# Shaping an antibody interface against a DUF6948 protein

The starting design is an antibody Fv that sits across strands and adjoining loops of a DUF6948 domain-containing protein from Pseudomonadota. All structures and binding changes here are computed predictions, with no measurement to confirm them.

Target: MVGSKVIVRTYSAGVWFGTLYAKDGEEVILQSARRMWRWWAAESISLSAVAIHGIRCDKSEICEEVGKVWMKAIEIIPCAPASVNSIEGAENAKAK

Starting Fv: VH: EVQLVESGGGLVQPGGSLRLSCAASGYTSRPSFINWVRQAPGKGLEWMGWILLGNGDTIYADSVKGRFTFSLDTSKSTAYLQMNSLRAEDTAVYYCARQLLIDALDYWGQGTLVTVSS VL: DIQMTQSPSSLSASVGDRVTITCKASQNVYNNLAWYQQKPGKAPKALIYSASSLQSGVPYRFSGSGSGTDFTLTISSLQPEDFATYYCQQNYDTPYTFGQGTKVEIK

Here is the predicted structure of the unmutated complex.
């Protein structure tokens, strides 16, 4: 799982997409990570469906990429290639 | 306060082996890496890899991969660097340094000299 | 591998001078850039992490700036104890490469 593209759900720091760089118990470091401030599954309605099928870019808000970020994970979901392509292709969310 | 002390350096012949120790004190529960960095005489710093203290995961620089091995003895709070098939170009001062999470190398040992010579 | 190039390789300056050292990465390292000071015969000492965050216990005359590929360490008023070699290091991606160093000599 380390080295894979994943979605991480946290208790209070949102949902993130990135490369799992390191994991130690609940603590994870993501590389090239984007916060998914709002995520709309391309198919179905769940975060696991986002990991399989990706997002609707027109309804999702994916933040600007950071080099590395650490967080406490409550779940880590490996992404299928279609999901990776979808999320990486999303424009940066803009402040309103 | 974190303190790191390297030991085990010395003179060794080419093709030989040597094991360095990095004794640590002042623990933290947060993810920490021990990084190994060397400096050849009169030269700059060369990163050699890290070991993650919580689970023993390792990453090696290509220059040492296959010849050098990092390990941990958590009962002694000590990281080890096993060096095999040593070459003259491995002559350097060897440091261990702590990295907390994604930060810089904030605590360094004093270094231990390894000389590889006939 | 990400190459880190420092400029200048060496410099001489007087006590009280503003000193600027630059570090350029061969590719984007975001803010994952650290600065170290090393005095002869001693281990390196961390000055700056995350490009611009001052390490605890480091005097405020040291500051870091930049992101992406271009980074700067500034000493606002050089002191006699600042004679040392300075290194940048990226820690975005392994291997965590260092710059070649900048030697600062006090006139």
């Amino acid at each position: 799982m380390v080295g894979s593209k994943v979605i991480v759900r946290t208790y209070s720091a949102g949902v993130w997409f990135g490369t799992l760089y390191a994991k130690d118990g609940e603590e994870v470091i993501l590389q090239s990570a984007r916060r998914m401030w709002r995520w709309w599954a391309a198919e179905s309605i769940s975060l696991s469906a986002v990991a399989i099928h990706g997002i609707r870019c027109d309804k999702s808000e994916i933040c600007e990429e950071v080099g590395k970020v650490w967080m406490k994970a409550i779940e880590i979901i490996p992404c299928a290639p279609a999901s990776v392509n979808s999320i990486e292709g999303a424009e940066n969310a803009k402040a309103k | 306060e974190v303190q790191l002390v390297e030991s085990g350096g010395g003179l060794v012949q080419p093709g030989g082996s040597l094991r360095l120790s990095c004794a640590a004190s002042g623990y933290t529960s947060r993810p920490s890496f021990i990084n190994w960095v060397r400096q050849a005489p009169g030269k700059g710093l060369e990163w050699m890899g890290w070991i993650l203290l919580g689970n023993g995961d390792t990453i090696y620089a290509d220059s040492v991969k296959g010849r050098f091995t990092f390990s941990l003895d958590t009962s002694k709070s000590t990281a080890y660097l096993q060096m095999n098939s040593l070459r003259a170009e491995d002559t350097a001062v060897y440091y261990c340094a702590r990295q907390l999470l994604i930060d810089a190398l904030d605590y360094w040992g004093q270094g231990t000299l390894v000389t590889v010579s006939s | 591998d990400i190459q880190m190039t420092q400029s200048p390789s060496s410099l001489s300056a007087s006590v009280g001078d503003r000193v600027t050292i630059t570090c350029k990465a061969s590719q984007n390292v975001y803010n994952n850039l650290a600065w170290y000071q090393q005095k002869p015969g001693k281990a390196p000492k961390a000055l700056i992490y995350s490009a611009s965050s001052l390490q605890s216990g480091v005097p405020y005359r040291f500051s870091g700036s930049g992101s992406g590929t271009d980074f700067t360490l500034t000493i606002s008023s050089l002191q006699p104890e600042d004679f040392a070699t300075y290194y940048c290091q990226q820690n975005y991606d392994t291997p965590y490469t260092f710059g070649q160093g900048t030697k600062v000599e006090i006139k």

H: and L: mark the binder's heavy and light chains, unprefixed residues are the target's, and numbering is sequential along each chain.

The heavy chain covers the strands around A22, D24, E27, I29 and W70. The light chain reaches Q31, S32 and E65 through G67, and both chains meet Y21 and K68. Each mutant is built on, and compared with, the best design so far, called the reference.

## Mutant 1

The mutations are L to A at position H:52 and L to Y at position H:101. H:L52 grazes A22, K23 and D24, while H:L101 rests on W70.

Basically, the pair pushes predicted binding downward. The tyrosine still meets W70, but the alanine makes no lasting contact. H:R30 trades W70 for a salt bridge to D24, and H:W50 loses its hydrogen bond to Y21. Either mutation could be responsible.

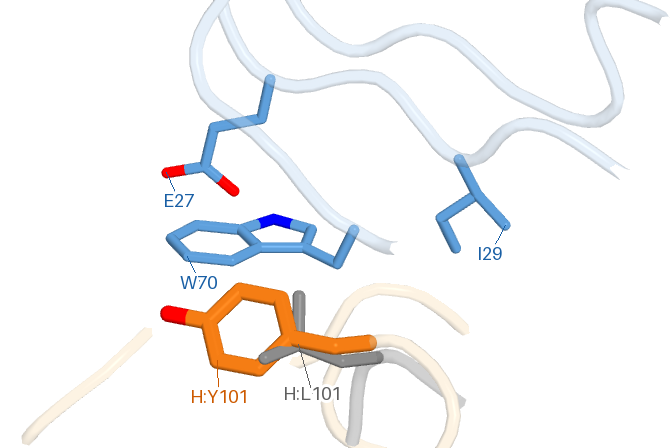
L to Y at H:101, with the old side chain gray, the new one orange, and target E27, I29 and W70 blue. Here and below, any dashes link polar atoms that lie close in one sampled model; the text follows the consensus of the predictions, so the two can differ.

## Mutant 2

P to Y at position H:31 comes with F to W at position H:33. The proline lies against D24 and E27, the phenylalanine against A22 and I29.

From what the model says, this likely diminishes binding sharply. The Fv cannot be placed reliably, so crowding by the larger rings is only a guess.

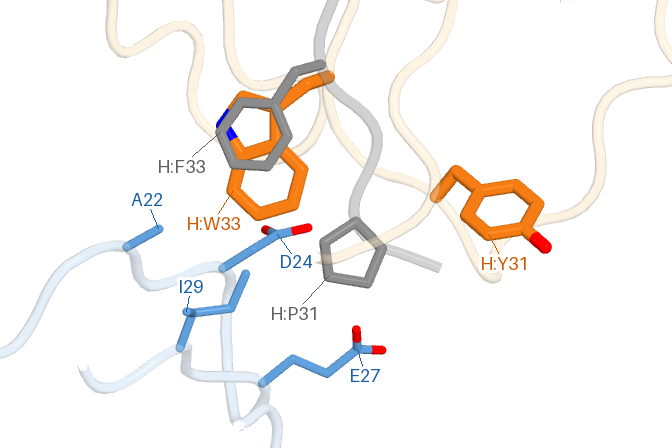
P to Y at H:31 and F to W at H:33, beside A22, D24, E27 and I29.

## Mutant 3

Here it is R to L at position H:30 and Y to L at position L:92. H:R30 forms a salt bridge with E27 and touches W70. L:Y92 contacts Q31 and G67, hydrogen-bonds to S32, and bonds to Q31 and K68 through its backbone.

Where these mutations are made, modelled affinity slips. H:L30 only brushes E27, and L:L92 retains just G67 packing and the Q31 backbone bond. Lost polar interactions are the likely cost, since leucine has neither charge nor hydroxyl.

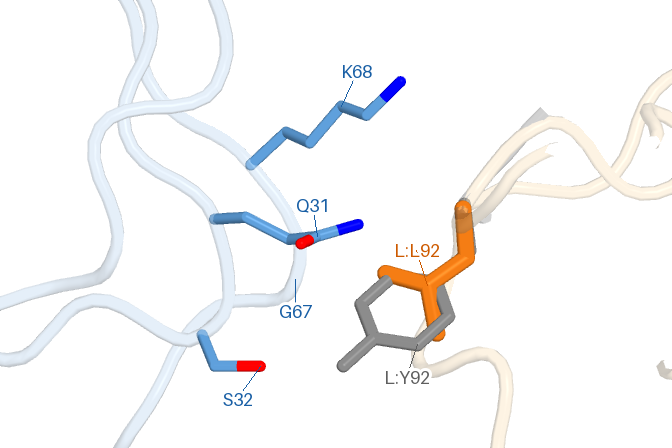
Y to L at L:92, with Q31, S32, G67 and K68.

## Mutant 4

N to Y at position L:91 changes a residue whose backbone hydrogen-bonds to K68.

What this does to predicted binding is strengthen it, and the mutant becomes the reference. The backbone bond persists, L:Y92 now packs against K68, and L:T94 against Y21. Meanwhile H:R30 leaves W70 and L:Y96 loses its K68 bond. The ring adds no contact itself, so it may work by repositioning its loop.

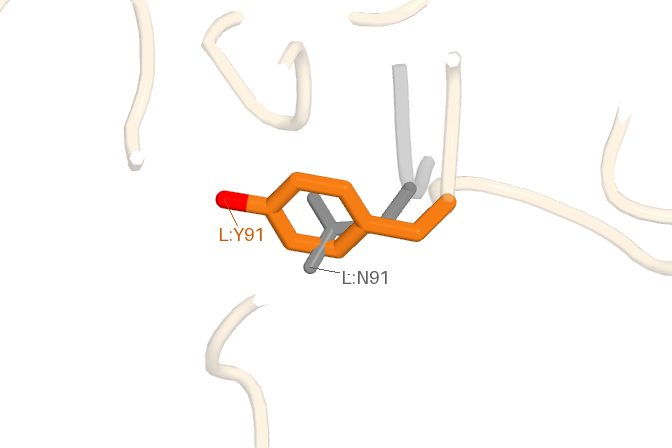
N to Y at L:91, with no target residue near enough to draw.

## Mutant 5

Y to W at position L:92 replaces the ring that lies against Q31, G67 and K68 and hydrogen-bonds to S32.

Carrying it, the Fv is predicted to be a weaker binder than the reference. Tryptophan keeps the packing and backbone bonds but misses S32, and nearby contacts with Y21 and V66 thin out. Leucine also lacked the S32 bond, which suggests that the hydroxyl matters.

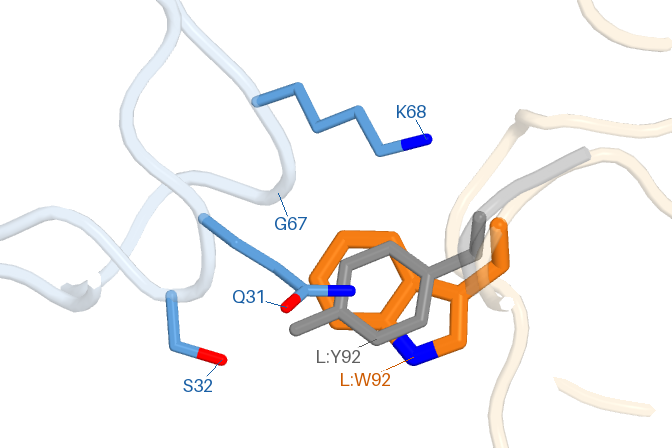
Y to W at L:92, with Q31, S32, G67 and K68.

## Mutant 6

This combines Y to L at position L:30 with Y to S at position L:96. L:Y30 covers E65 through G67 and hydrogen-bonds to E65, while L:Y96 bonds to Y21.

When both are applied, contact with the target is expected to weaken greatly. No dependable binding geometry emerges. Removing aromatic surface is a plausible cause, but the two effects cannot be separated.

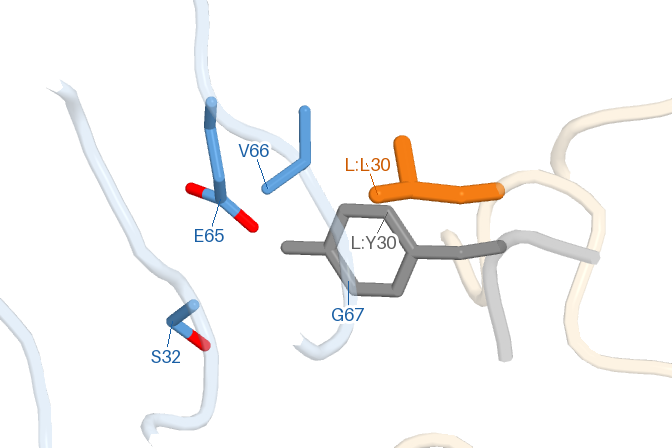
Y to L at L:30, beside S32, E65, V66 and G67.

## Mutant 7

F to L at position H:33 alters the residue on A22 and I29, and Y to W at position L:96 alters a hydrogen-bond partner of Y21.

Basically, these push computed binding steeply downward. The complex is too uncertain for contacts to explain why. Both mutants lacking H:F33 fare badly, hinting that it matters, though neither isolates it.

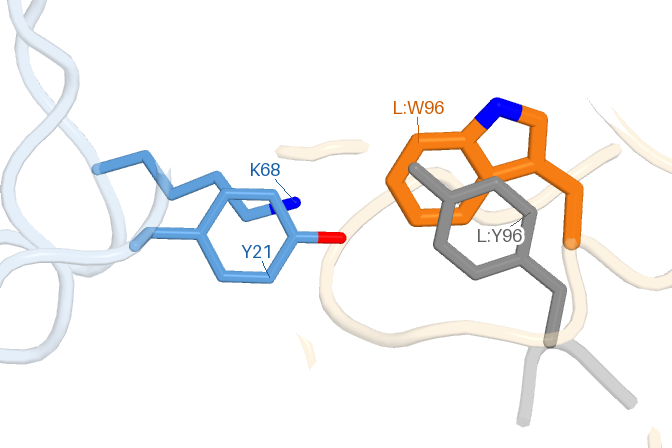
Y to W at L:96, near Y21 and K68.

## Mutant 8

Y to M at position L:96 changes that same partner of Y21 on its own.

From what the model says, this likely has little effect on binding, and the reference stays. Methionine only skims Y21, so the hydrogen bond looks dispensable in this background.

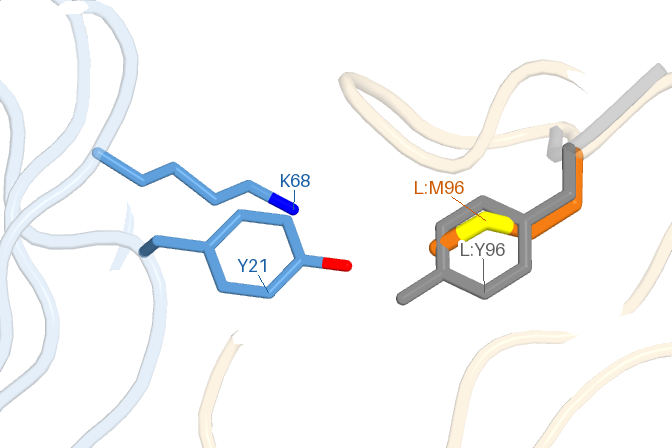
Y to M at L:96, near Y21 and K68.

## Mutant 9

The mutation is P to I at position H:31. In the current reference, the proline has no persistent target contact.

Where this change is made, predicted affinity climbs, giving a new reference. Isoleucine nestles against A22, K23, D24, E27 and I29, and H:L52 settles onto D24. The branched hydrocarbon probably fills space over the nonpolar residues and the carbon stems of the charged ones.

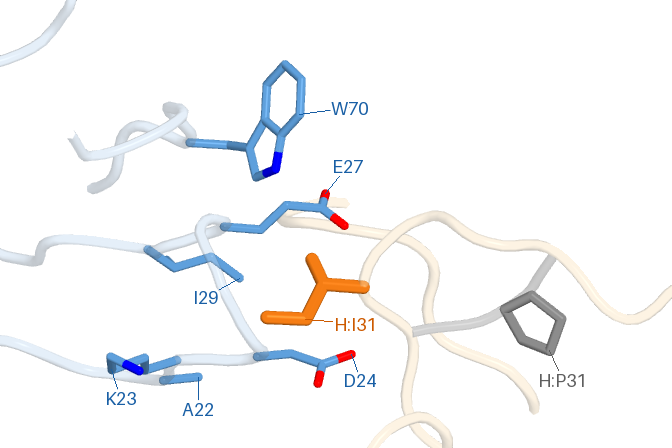
P to I at H:31, with the old binder overlaid on the new pose, among A22, K23, D24, E27, I29 and W70.

## Mutant 10

I to P at position H:31 restores proline over that patch, while T to E at position L:94 changes a residue touching Y21.

What the pair does to modelled binding is weaken it. Glutamate keeps the Y21 contact and adds a hydrogen bond, but proline reaches only E27. Lost isoleucine packing is the likely explanation, leaving the glutamate's own effect unknown.

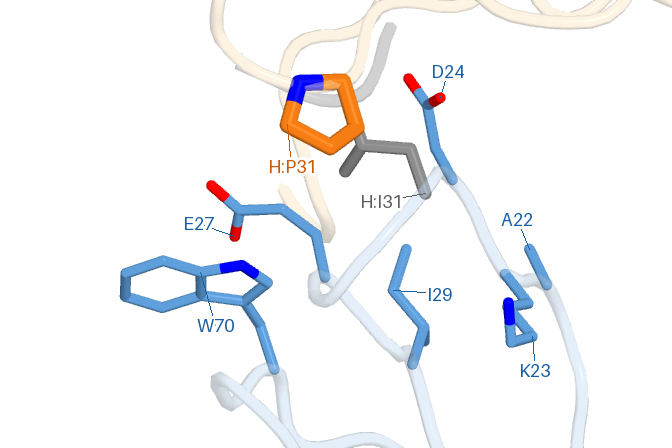
I to P at H:31, among A22, K23, D24, E27, I29 and W70.

## Mutant 11

Q to E at position H:99 accompanies L to R at position H:101. The glutamine has no stable target partner, and the leucine rests on W70.

Carrying both, the Fv is predicted to bind more strongly than the reference, and replaces it. Arginine keeps the W70 packing and adds a salt bridge to E27, while glutamate just reaches K68. That lysine exchanges its L:Y92 contacts for ones with L:N32 and L:Y96. Better charge matching probably helps, though neither mutation can take sole credit.

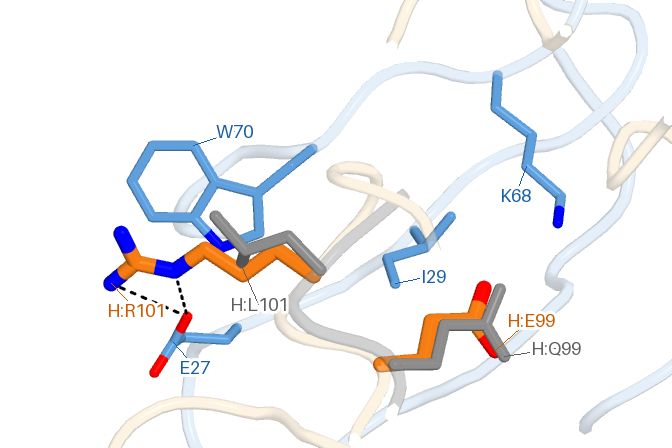
Q to E at H:99 and L to R at H:101, with E27, I29, K68 and W70.

## Mutant 12

E to Y at position H:99 replaces the glutamate at the edge of K68.

When it is applied, the modelled association weakens substantially. Tyrosine also only grazes K68, while H:W50 loses its Y21 hydrogen bond and L:N32 its K68 packing. Added bulk, lost charge or both may unsettle the site.

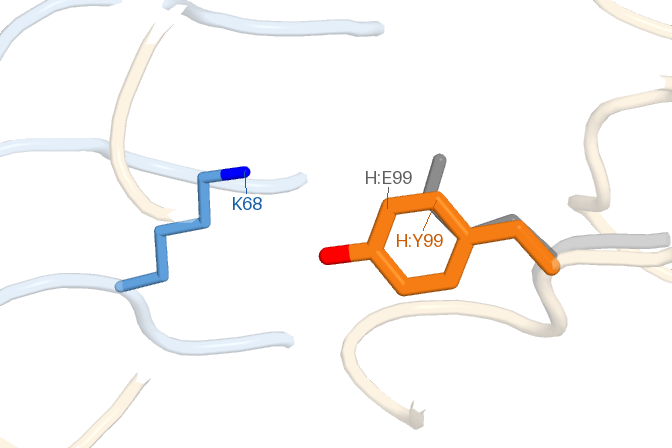
E to Y at H:99, near K68.

## Mutant 13

G to A at position H:54 adds a methyl group where glycine brushes D24.

Basically, this moves predicted binding almost nowhere, so it is not carried forward. Alanine packs against D24 and H:E99 forms a salt bridge to K68. The contacts do not explain why no gain follows.

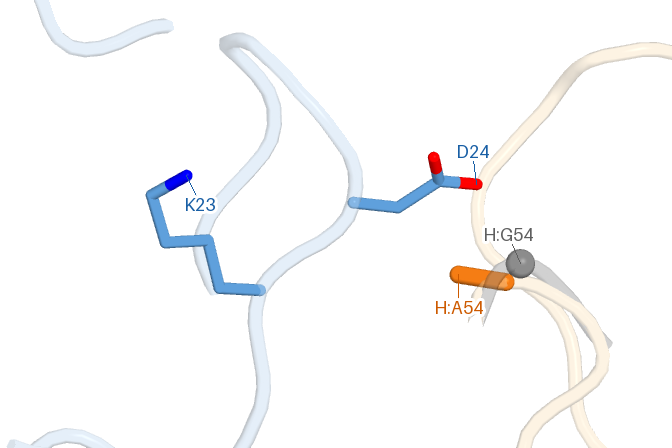
G to A at H:54, beside K23 and D24.

## Mutant 14

G to L at position H:54 puts a longer side chain at the same spot by D24.

From what the model says, this likely diminishes binding severely. Leucine and H:R30 both engage D24, but H:F33 loses A22 and I29, and H:I31 loses a backbone hydrogen bond to E27. Since alanine is tolerated, leucine's size probably pries the neighbouring loop off the target.

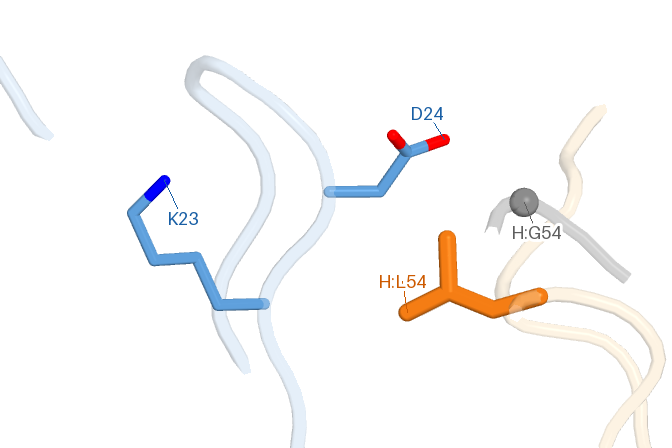
G to L at H:54, beside K23 and D24.

## Mutant 15

N to W at position L:32 replaces an amide that lies against K68 and hydrogen-bonds to its backbone.

Where this mutation is made, computed affinity slips. Tryptophan keeps the packing but loses the bond, although L:Y92 regains its own backbone bond to K68. A compact polar group seems better suited to this stretch of target backbone.

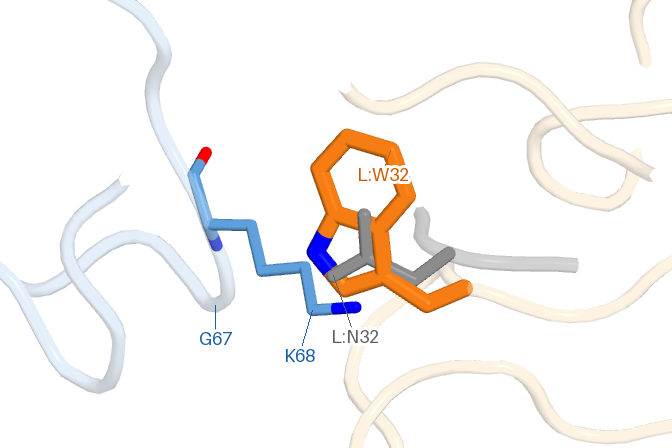
N to W at L:32, with G67 and K68.

## The resulting design

Mutant 11 is the best overall and is predicted to bind far better than the start. It carries N to Y at L:91, P to I at H:31, Q to E at H:99 and L to R at H:101.

Final Fv: VH: EVQLVESGGGLVQPGGSLRLSCAASGYTSRISFINWVRQAPGKGLEWMGWILLGNGDTIYADSVKGRFTFSLDTSKSTAYLQMNSLRAEDTAVYYCARELRIDALDYWGQGTLVTVSS VL: DIQMTQSPSSLSASVGDRVTITCKASQNVYNNLAWYQQKPGKAPKALIYSASSLQSGVPYRFSGSGSGTDFTLTISSLQPEDFATYYCQQYYDTPYTFGQGTKVEIK

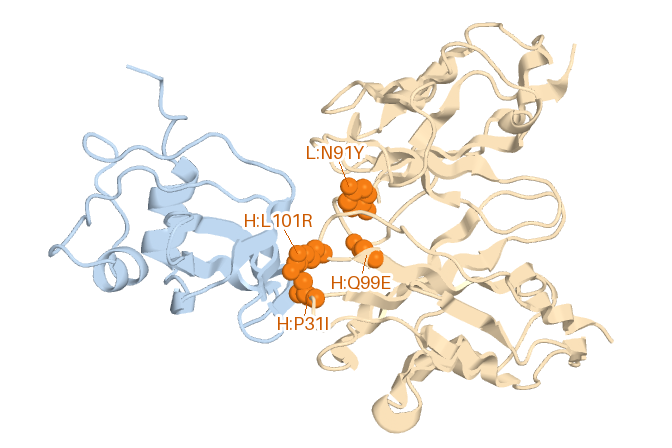
The final complex, with the target pale blue, the binder pale orange, and side chains that differ from the start as orange spheres.

## What this target wants

On the heavy chain, the predictions favor hydrophobic cover over A22 and I29 from H:I31, H:F33 and H:I102, with H:W50 against Y21. They also favor complementary charges, introduced here as a pair: H:R101 spanning W70 and E27, and H:E99 near K68.

On the light chain, they favor tyrosine at L:91, apparently as loop support, and side chains that both pack and hydrogen-bond, notably L:Y92 by Q31 and S32 and L:N32 at K68. L:Y30 plays a similar role at E65, though it is never changed alone. L:96 tolerates methionine in the background tested.

The predictions argue for keeping H:54 small and avoiding proline at H:31, tyrosine at H:99, and tryptophan at L:32 or L:92. Replacing H:F33 also looks risky, although that evidence comes only from double mutants.